Reading the interface between a minibinder and an Acinetobacter glyoxalase

A tyrosine on a helix of the target, a glyoxalase from Acinetobacter, presents its broad aromatic ring at the site studied here. The same helix carries a glutamine and an isoleucine, while strands and loops supply further hydrophobic and charged side chains. The binder is a helical protein of 73 residues.

Target sequence: MSKDLGPICQNGYIVKDIEKAMNEWIALGVGPWFYVENAILDNFKYKGQPHNIEMKVALANSGDVQIELIQQTNDAPSMYQDFLKSGREGFQHVAYWTEDYDAAYQYLQDKGYDVVHEGQIGGPQGRMAYFDSEYAIGIALEISELAGSKKQIFDYIKKASVGWNGSKPIRKL

Starting binder sequence: GEEEELLKRAKEVLEAYKDSRDPSRAAYTVWGYFVPLPDDLFFRVFEKALEAAEDEKVKELARRTIAVHRAAQ

Structure prediction before any mutation:
């Protein structure tokens, strides 16, 4: 286990075609996928400015690591748009899940990283933030609050992957 | 009994989220609070909550929550 933030729990991918991306991962034995066609982040800020970001999100576990696919569906400014505009698609961030969000947030700021995204998904206990770590370690870092409903959903997604036989590979929620 | 306590809890959570500006996200959140339950218990609890509800917003949220769990299977 990593000393201060624990293990990396999620690998995040920015994609242009989320259904194609899910099928590519399914062909590699990763599933089942839990797919939300219209995910909206509450109180979303990009570089400190509020925006209304809309996206498709799909989640599946490969063992202890969750694979997250994100396809932004509107024109709001975001790190996802920046990534795509740079000519990239694919692996964009890793996430640490934390039960002490304020401590993890402060820890990364104390290391000199600036917050680029912040917002909430799944209610007030679903805070997340992305940091500008790419220049230093080659990838953006996310911290994600793991509490309440979100924790139980993530546990469910992981459990669904254990012994998965390929049936019902995409579960649109 | 335990099922009656779960029904009371489900009604409370449905009431707490009924006025969400995004009913689909509310259903996802409600689903997450109860997803550890065995499937048959989940459905019995939420179907009873739906049947008991008089508020149309609560009914709609209960229907959506049931649909999320069915889709997750």
């Amino acid at each position: 286990m990593s000393k201060d933030l624990g293990p990396i729990c999620q690998n995040g991918y920015i994609v242009k075609d989320i259904e194609k991306a899910m099928n590519e991962w399914i062909a590699l034995g990763v599933g089942p996928w839990f797919y939300v066609e219209n995910a909206i982040l509450d109180n979303f800020k990009y570089k400190g400015q509020p925006h209304n970001i809309e996206m498709k999100v799909a989640l599946a576990n490969s063992g202890d690591v969750q694979i997250e696919l994100i396809q932004q569906t509107n024109d709001a400014p975001s790190m996802y748009q920046d990534f795509l505009k740079s000519g990239r698609e694919g692996f964009q961030h890793v996430a640490y899940w934390t039960e002490d969000y304020d401590a993890a947030y402060q820890y990364l700021q104390d290391k000199g990283y600036d917050v680029v995204h912040e917002g909430q998904i799944g209610g007030p206990q679903g805070r997340m933030a992305y940091f500008d770590s790419e220049y230093a370690i080659g990838i953006a870092l996310e911290i994600s609050e793991l509490a309440g409903s979100k924790k139980q959903i993530f546990d469910y997604i992981k459990k669904a992957s254990v012994g998965w036989n390929g049936s019902k590979p995409i579960r649109k929620l | 009994g335990e099922e009656e306590e779960l029904l009371k809890r489900a009604k409370e959570v449905l009431e707490a989220y009924k006025d969400s500006r995004d009913p689909s996200r509310a259903a996802y959140t409600v689903w997450g609070y109860f997803v550890p339950l065995p499937d048959d218990l989940f459905f019995r609890v939420f179907e009873k909550a739906l049947e008991a509800a008089e508020d149309e917003k609560v009914k709609e949220l209960a229907r959506r929550t049931i649909a999320v769990h069915r889709a997750a299977q």

All structures and binding outcomes below come from computation, and none has been measured.

That tyrosine is target Tyr156, and its helical neighbors are Gln152 and Ile153. The starting binder meets the site with helix 2, the loop after it and the end of helix 4. Each candidate carries one or two replacements in the binder and is compared with the template, the best design so far.

What happens when the starting design takes p.Arg21Gln, in the loop before helix 2, together with p.His69Ile in helix 4?

Result: Predicted affinity falls sharply. In the template, binder Arg21 has no lasting contact with the target, and binder His69 only grazes target Tyr156. The candidate cannot be placed reliably on the target. Such sparse original contacts do not explain the loss, and neither replacement is kept.

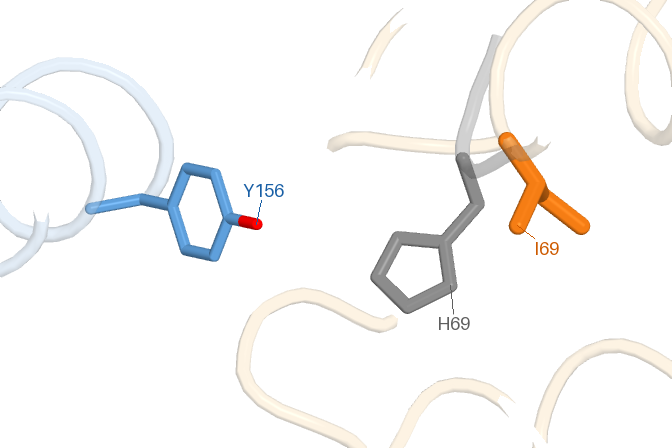
Binder replacement p.His69Ile beside target Tyr156, with the old side chain in gray, the new one in orange and the target in blue. These views use one predicted model apiece and draw its polar contacts as dashes; the text counts only contacts that most of the models share.

How does the design fare with p.Asp22Asn, in the loop before helix 2, and p.Tyr28Trp, within that helix?

Result: The pair is computed to be favorable and enters the template. Binder residue 22 brushes target Ile40 either way. Binder Tyr28 lies against target Ile153 and Leu173, whereas tryptophan lies against Ile153 and Ile121. The larger ring may cover these hydrophobic side chains better, though its effect cannot be separated from removing the charge at position 22.

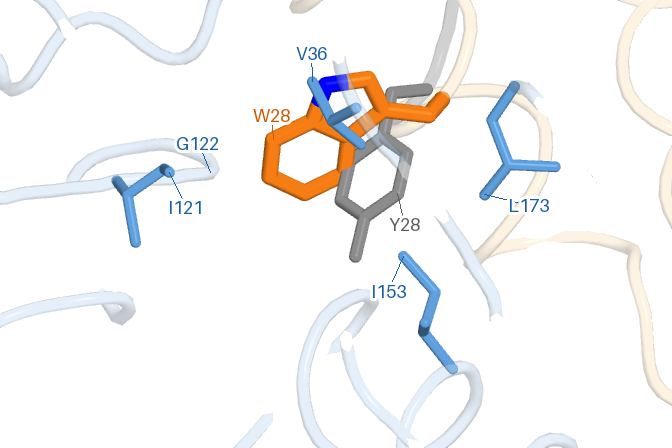
Binder p.Tyr28Trp among target Val36, Ile121, Ile153 and Leu173.

What does p.Tyr33Lys do, near the end of helix 2?

Result: It makes a far poorer predicted binder, so tyrosine stays. The ring rests on target Gly148 and Ser149, and the residue's backbone hydrogen-bonds to target Gln152. Lysine only skims Ser149 and Gln152. A flat ring probably suits the shallow surface around a glycine better than a flexible, charged chain does.

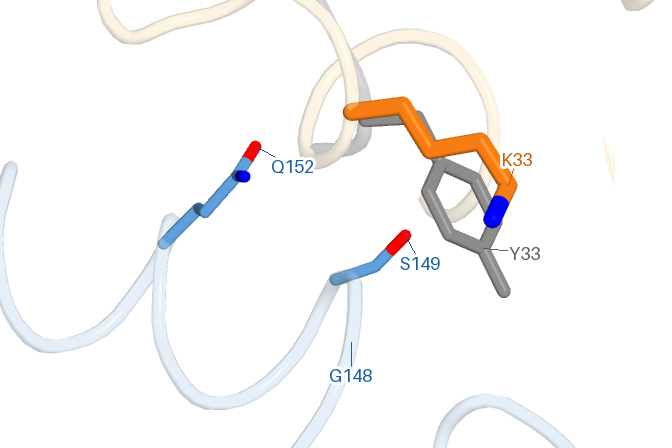
Binder p.Tyr33Lys with target Gly148, Ser149 and Gln152.

What follows from exchanging both helix 2 tryptophans through p.Trp28Tyr and p.Trp31Tyr?

Result: The combination is predicted to be very harmful and is dropped. In the template, binder Trp28 meets target Ile121 and Ile153, while binder Trp31 spans target Ile153, Tyr156 and Leu173. No dependable arrangement emerges for the candidate. Since the starting design forms an interface with Tyr28, suspicion falls on the smaller ring at position 31, although that change is not tested alone.

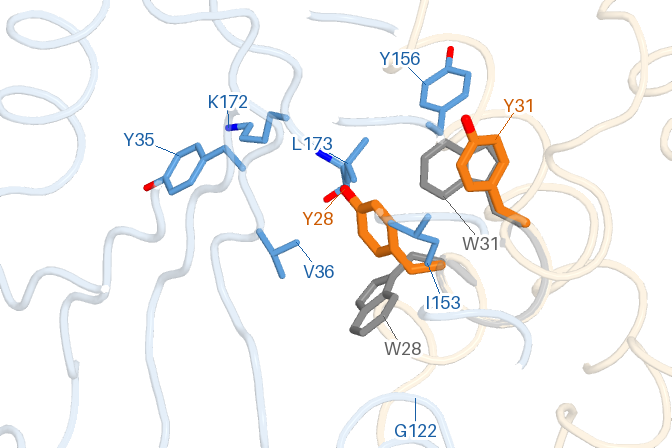
Binder p.Trp28Tyr and p.Trp31Tyr, overlaid on the template's pose, near target Ile153, Tyr156 and Leu173.

What is the effect of p.Asn22Leu in the loop combined with p.Ala72Val at the end of helix 4?

Result: Predicted affinity falls steeply, and the template stands. Binder Leu22 settles against target Ile40, which asparagine only brushes. Binder Val72 keeps alanine's contact with target Tyr156 and its backbone hydrogen bond to target Arg171, and adds target Phe34. Binder Trp28 also reaches target Leu173. These gains leave the result unexplained, and show that extra hydrophobic contact need not improve a design.

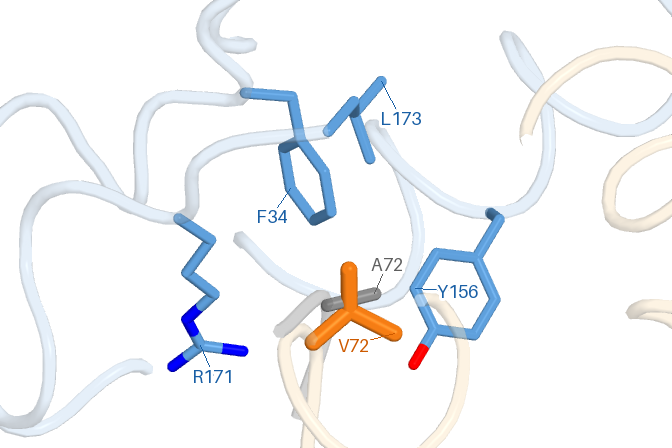
Binder p.Ala72Val among target Phe34, Tyr156, Arg171 and Leu173.

How does the loop after helix 2 respond to p.Val35Ser?

Result: The replacement is computed to be strongly unfavorable, so valine remains. Valine nestles against target Gln152 and Tyr156, while serine hydrogen-bonds to Gln152 and the binder shifts. Binder Arg21 now meets target Ile40, and binder Trp28 reaches target Tyr156 and the Lys172 backbone. However, binder Arg25 loses its salt bridge to target Asp42, and binder Gly32 and Tyr33 let go of target Gln152 and Gly148, respectively. Valine's nonpolar bulk appears to help seat the binder.

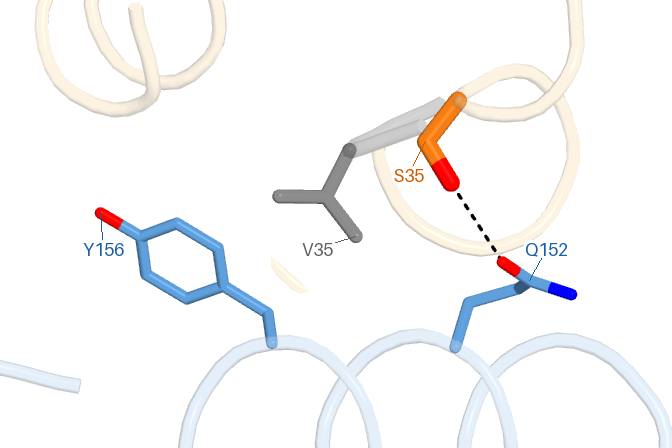
Binder p.Val35Ser next to target Gln152 and Tyr156.

Does p.Phe34Trp, at the end of helix 2, change the prediction?

Result: This candidate is a much poorer predicted binder and is set aside. Phenylalanine has only a glancing contact with target Gln152, and tryptophan has no persistent contact at all. The interface offers little explanation, though the bigger ring might disturb the binder's own fold.

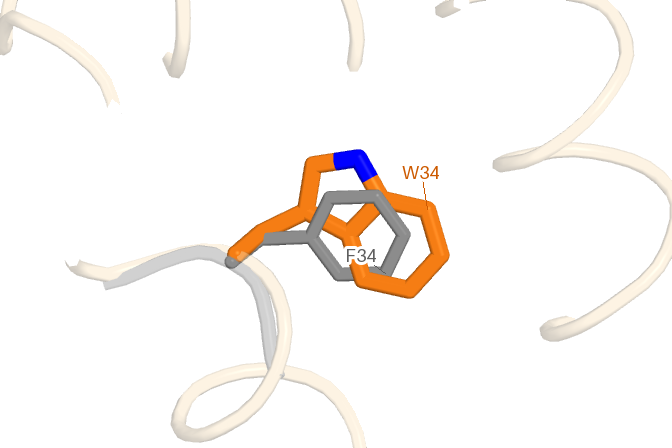
Binder p.Phe34Trp, with no target residue near enough to be drawn.

What comes of pairing p.Gly32Tyr in helix 2 with p.Val35Ile in the following loop?

Result: Together they are predicted to be severely harmful, and neither is retained. The template's Gly32 backbone hydrogen-bonds to target Gln152, and its Val35 sits against target Gln152 and Tyr156. The candidate's placement is uncertain. Glycine may permit a close approach that a tyrosine ring blocks, but the larger residue at position 35 could also contribute.

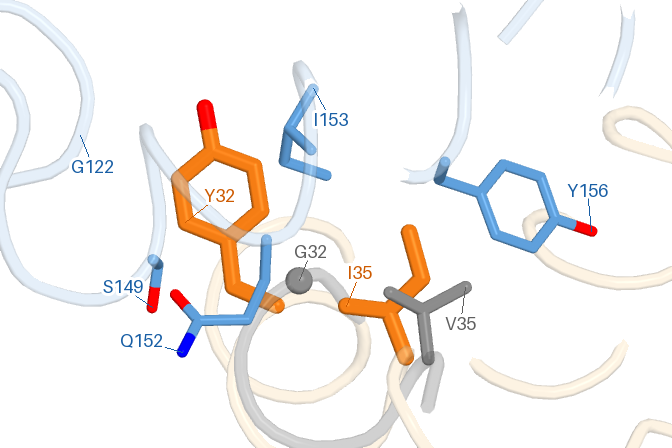
Binder p.Gly32Tyr and p.Val35Ile with target Ser149, Gln152, Ile153 and Tyr156.

What if the binder's terminal residue becomes acidic through p.Gln73Glu?

Result: Predicted affinity is about level, and the template keeps glutamine. Either residue only grazes target Tyr156, Lys168 and Arg171, although the candidate gains backbone hydrogen bonds from binder Arg70 and Ala71 to target Lys168. A mobile, solvated chain end probably draws little benefit from the positive charges nearby.

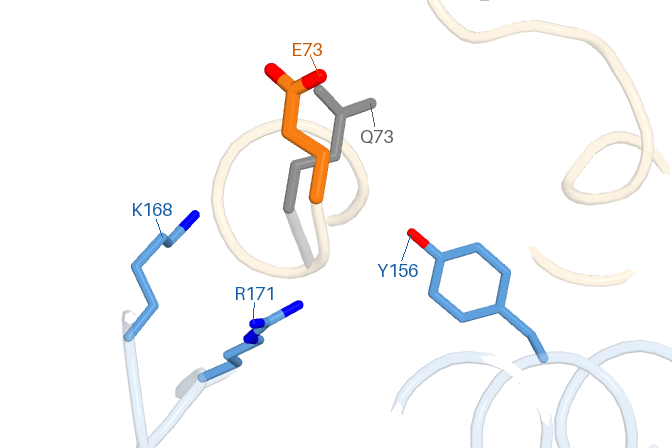
Binder p.Gln73Glu near target Tyr156, Lys168 and Arg171.

How does p.Pro36Gln, in the loop after helix 2, compare with the template?

Result: It is predicted to be harmless, with no clear gain, and is not adopted. Proline leans on target Gln152, whereas glutamine hydrogen-bonds to that residue's backbone and to target Lys159. Meanwhile, binder Gly32 and Tyr33 lose their backbone bonds to Gln152. The new polar contacts may simply offset the old.

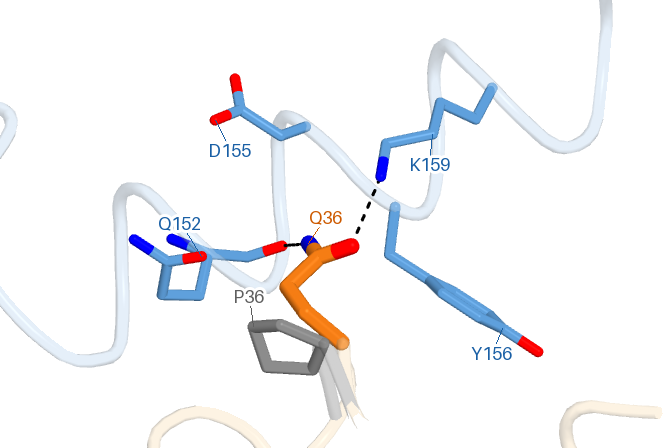
Binder p.Pro36Gln alongside target Gln152, Asp155, Tyr156 and Lys159.

What does p.Ala72Ile do by itself in helix 4?

Result: Predicted affinity falls a long way, so alanine stays. Isoleucine still touches target Tyr156, but the backbone hydrogen bond to target Arg171 disappears. Binder Trp28 gains target Leu173, while binder Gly32 and Tyr33 lose their bonds to target Gln152. The previous candidate tolerates that same loss at Gln152, making crowding by the branched side chain a likelier cause.

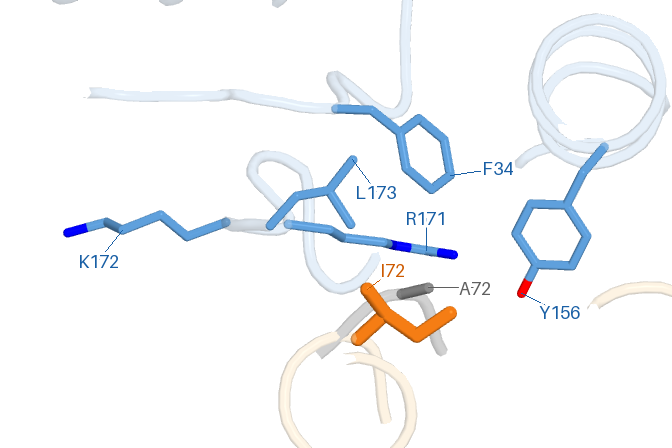
Binder p.Ala72Ile with target Phe34, Tyr156, Arg171 and Leu173.

Where do p.Trp28Ile in helix 2 and p.Pro36Asn in the following loop leave the design?

Result: The candidate is a better predicted binder and becomes the template. Binder residue 28 trades target Ile121 and Ile153 for Val36 and Leu173, a good chemical match for isoleucine. Binder Asn36 replaces proline's nonpolar contact with hydrogen bonds to the backbone and side chain of target Gln152. Binder Val68 gains target Leu173, while binder Gly32 and Tyr33 give up their backbone bonds to Gln152. Either replacement, or both, could account for the improvement.

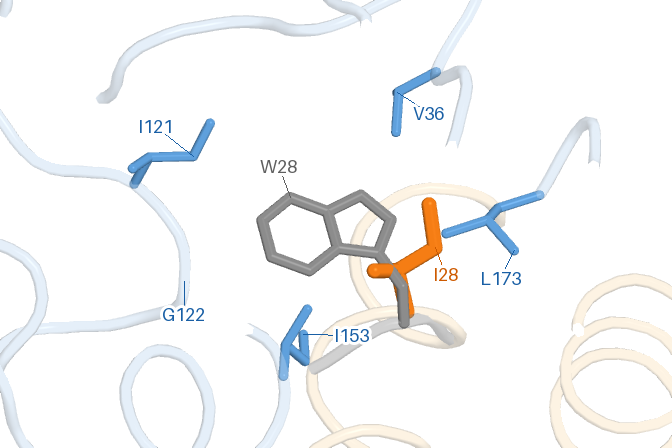
Binder p.Trp28Ile amid target Val36, Ile121, Ile153 and Leu173.

What happens with the longer side chains of p.Val35Leu in the loop and p.Ala72Met in helix 4?

Result: This pair is computed to be highly unfavorable and is discarded. Binder Leu35 keeps target Tyr156 but exchanges Gln152 for Ile153. Binder Met72 lies against target Phe34, Arg171 and Leu173, without alanine's Tyr156 contact or backbone bond. Binder Ile28 also leaves target Val36, and binder Asn36 loses its bonds to target Gln152. Added bulk at either position may displace neighboring contacts.

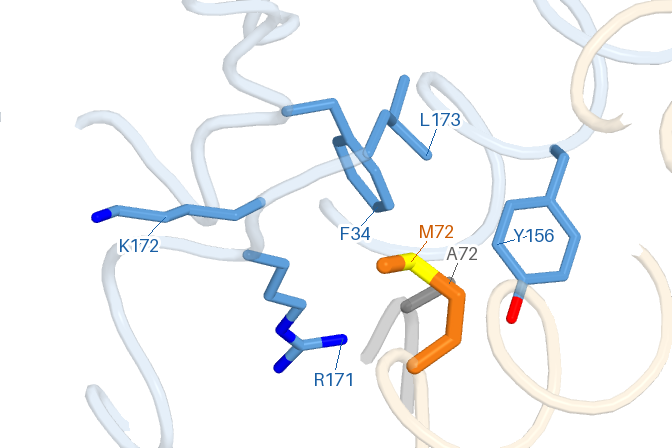
Binder p.Ala72Met beside target Phe34, Tyr156, Arg171 and Leu173.

How do p.Tyr33Trp in helix 2 and p.Val68Ile in helix 4 perform together?

Result: Predicted affinity hardly moves, and the template is unchanged. Tryptophan covers target Gly148 and Ser149 as tyrosine does, and isoleucine takes over valine's contact with target Leu173. Both positions seem to accept a somewhat larger residue of similar character.

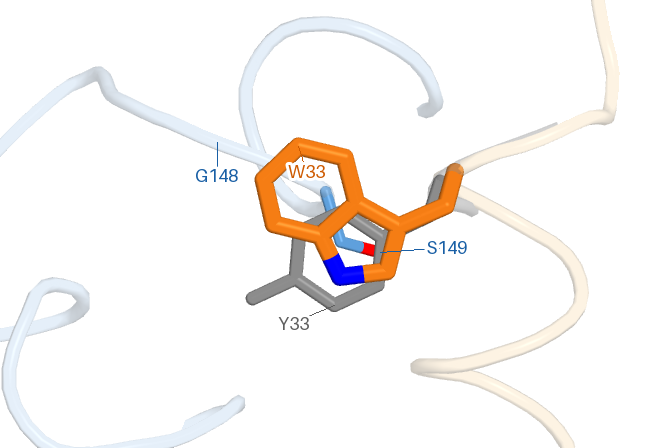
Binder p.Tyr33Trp with target Gly148 and Ser149.

What is the effect of p.Asn22Gly in the loop before helix 2?

Result: It is predicted to be very harmful, so asparagine is retained. Only a faint contact with target Ile40 vanishes, which seems too little to explain the outcome. Glycine's flexibility may loosen the loop leading into the binding helix.

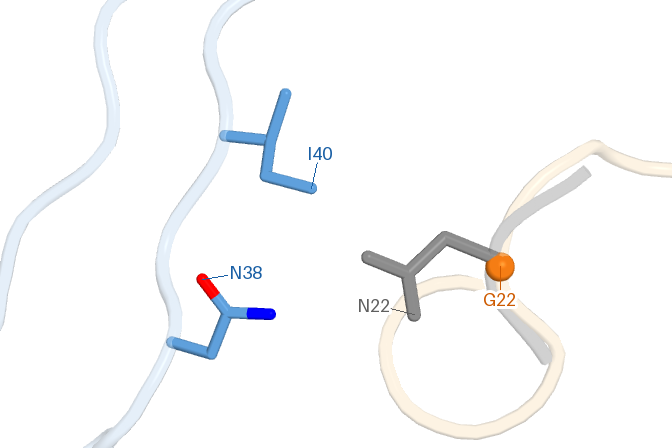
Binder p.Asn22Gly near target Asn38 and Ile40.

How does the end of helix 4 respond to p.Ala72Thr?

Result: Threonine gives a far poorer predicted binder and is not kept. Alanine contacts target Tyr156 and bonds through its backbone to target Arg171, but the candidate yields no trustworthy complex for comparison. Threonine branches near the backbone like valine and isoleucine, and the pattern, with methionine included, suggests a size limit here.

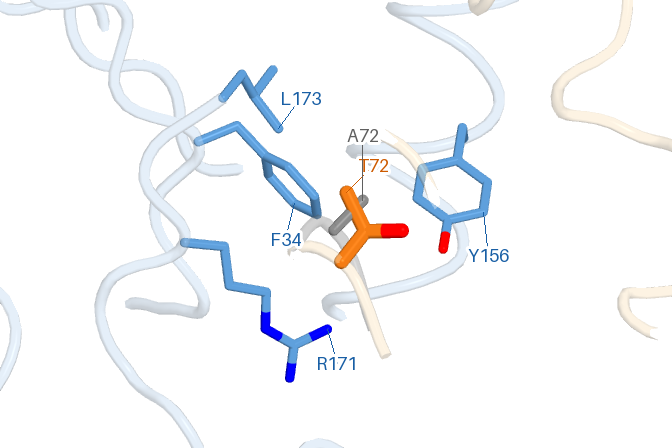
Binder p.Ala72Thr, overlaid on the template's pose, with target Phe34, Tyr156, Arg171 and Leu173.

What follows from p.Tyr33Phe in helix 2 together with p.Ala72Gly in helix 4?

Result: The combination is predicted to be harmless but no real advance, so the template stays. Binder Phe33 still covers target Gly148 and Ser149, suggesting that tyrosine's hydroxyl is dispensable. Binder Gly72 loses target Tyr156 yet preserves the backbone bond to target Arg171. Being small may matter more at this position than touching the ring.

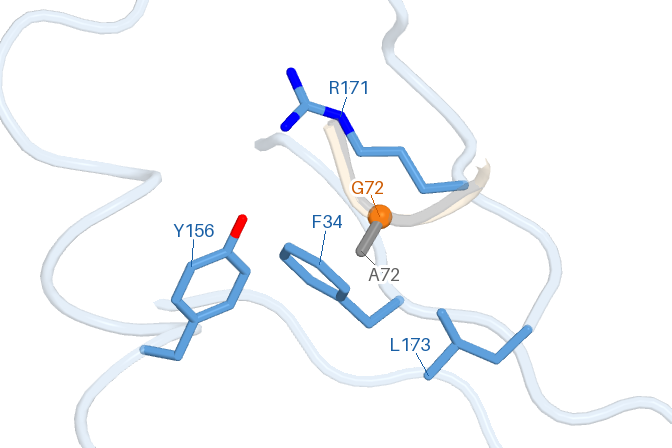
Binder p.Ala72Gly among target Phe34, Tyr156, Arg171 and Leu173.

What does p.Arg25Gln do, near the start of helix 2?

Result: Predicted affinity rises, and the replacement joins the template. Arginine hydrogen-bonds to the backbone of target Ile40 and forms a salt bridge with target Asp42. Glutamine gives up the bridge, keeps the backbone bond and fits against target Ile40 and Ile121. Binder Asn22 also makes firmer contact with Ile40. A snug, neutral side chain may be worth more here than an ion pair competing with water.

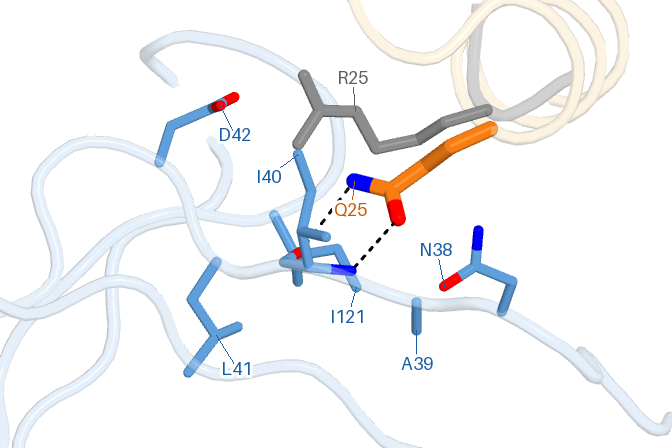
Binder p.Arg25Gln with target Ile40, Asp42 and Ile121.

This last template is the best design overall and a far better predicted binder than the start, with a confidently modelled interface. Relative to the starting sequence, it carries p.Asp22Asn, p.Arg25Gln, p.Tyr28Ile and p.Pro36Asn.

Final binder sequence: GEEEELLKRAKEVLEAYKDSRNPSQAAITVWGYFVNLPDDLFFRVFEKALEAAEDEKVKELARRTIAVHRAAQ

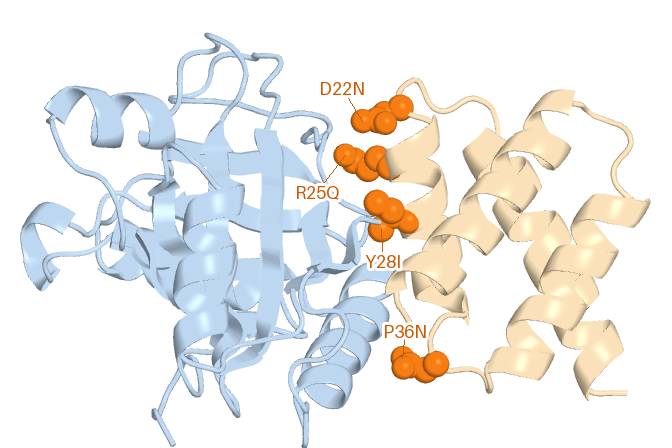
The whole final complex, with the target in pale blue, the binder in pale orange and side chains that differ from the start as orange spheres.

Against this target, the predictions favor a hydrophobic center in which binder Ile28, Trp31, Val35 and Val68 together cover target Val36, Ile153, Tyr156 and Leu173. Beside it, they favor an aromatic ring at binder position 33, over target Gly148 and Ser149, and a very small residue at binder position 72, with its backbone bonded to target Arg171. Neutral amides suit the edges: binder Asn22 and Gln25 by target Ile40, and binder Asn36 by target Gln152. Of the retained replacements, only Gln25 has its benefit isolated.

The predictions argue against lysine at binder position 33, serine at 35 and anything larger than alanine at 72. Paired replacements also caution against shrinking binder Trp31 or enlarging Gly32. Glycine at binder position 22 and tryptophan at 34 are disfavored too, even though the residues they replace make little contact with the target in those comparisons.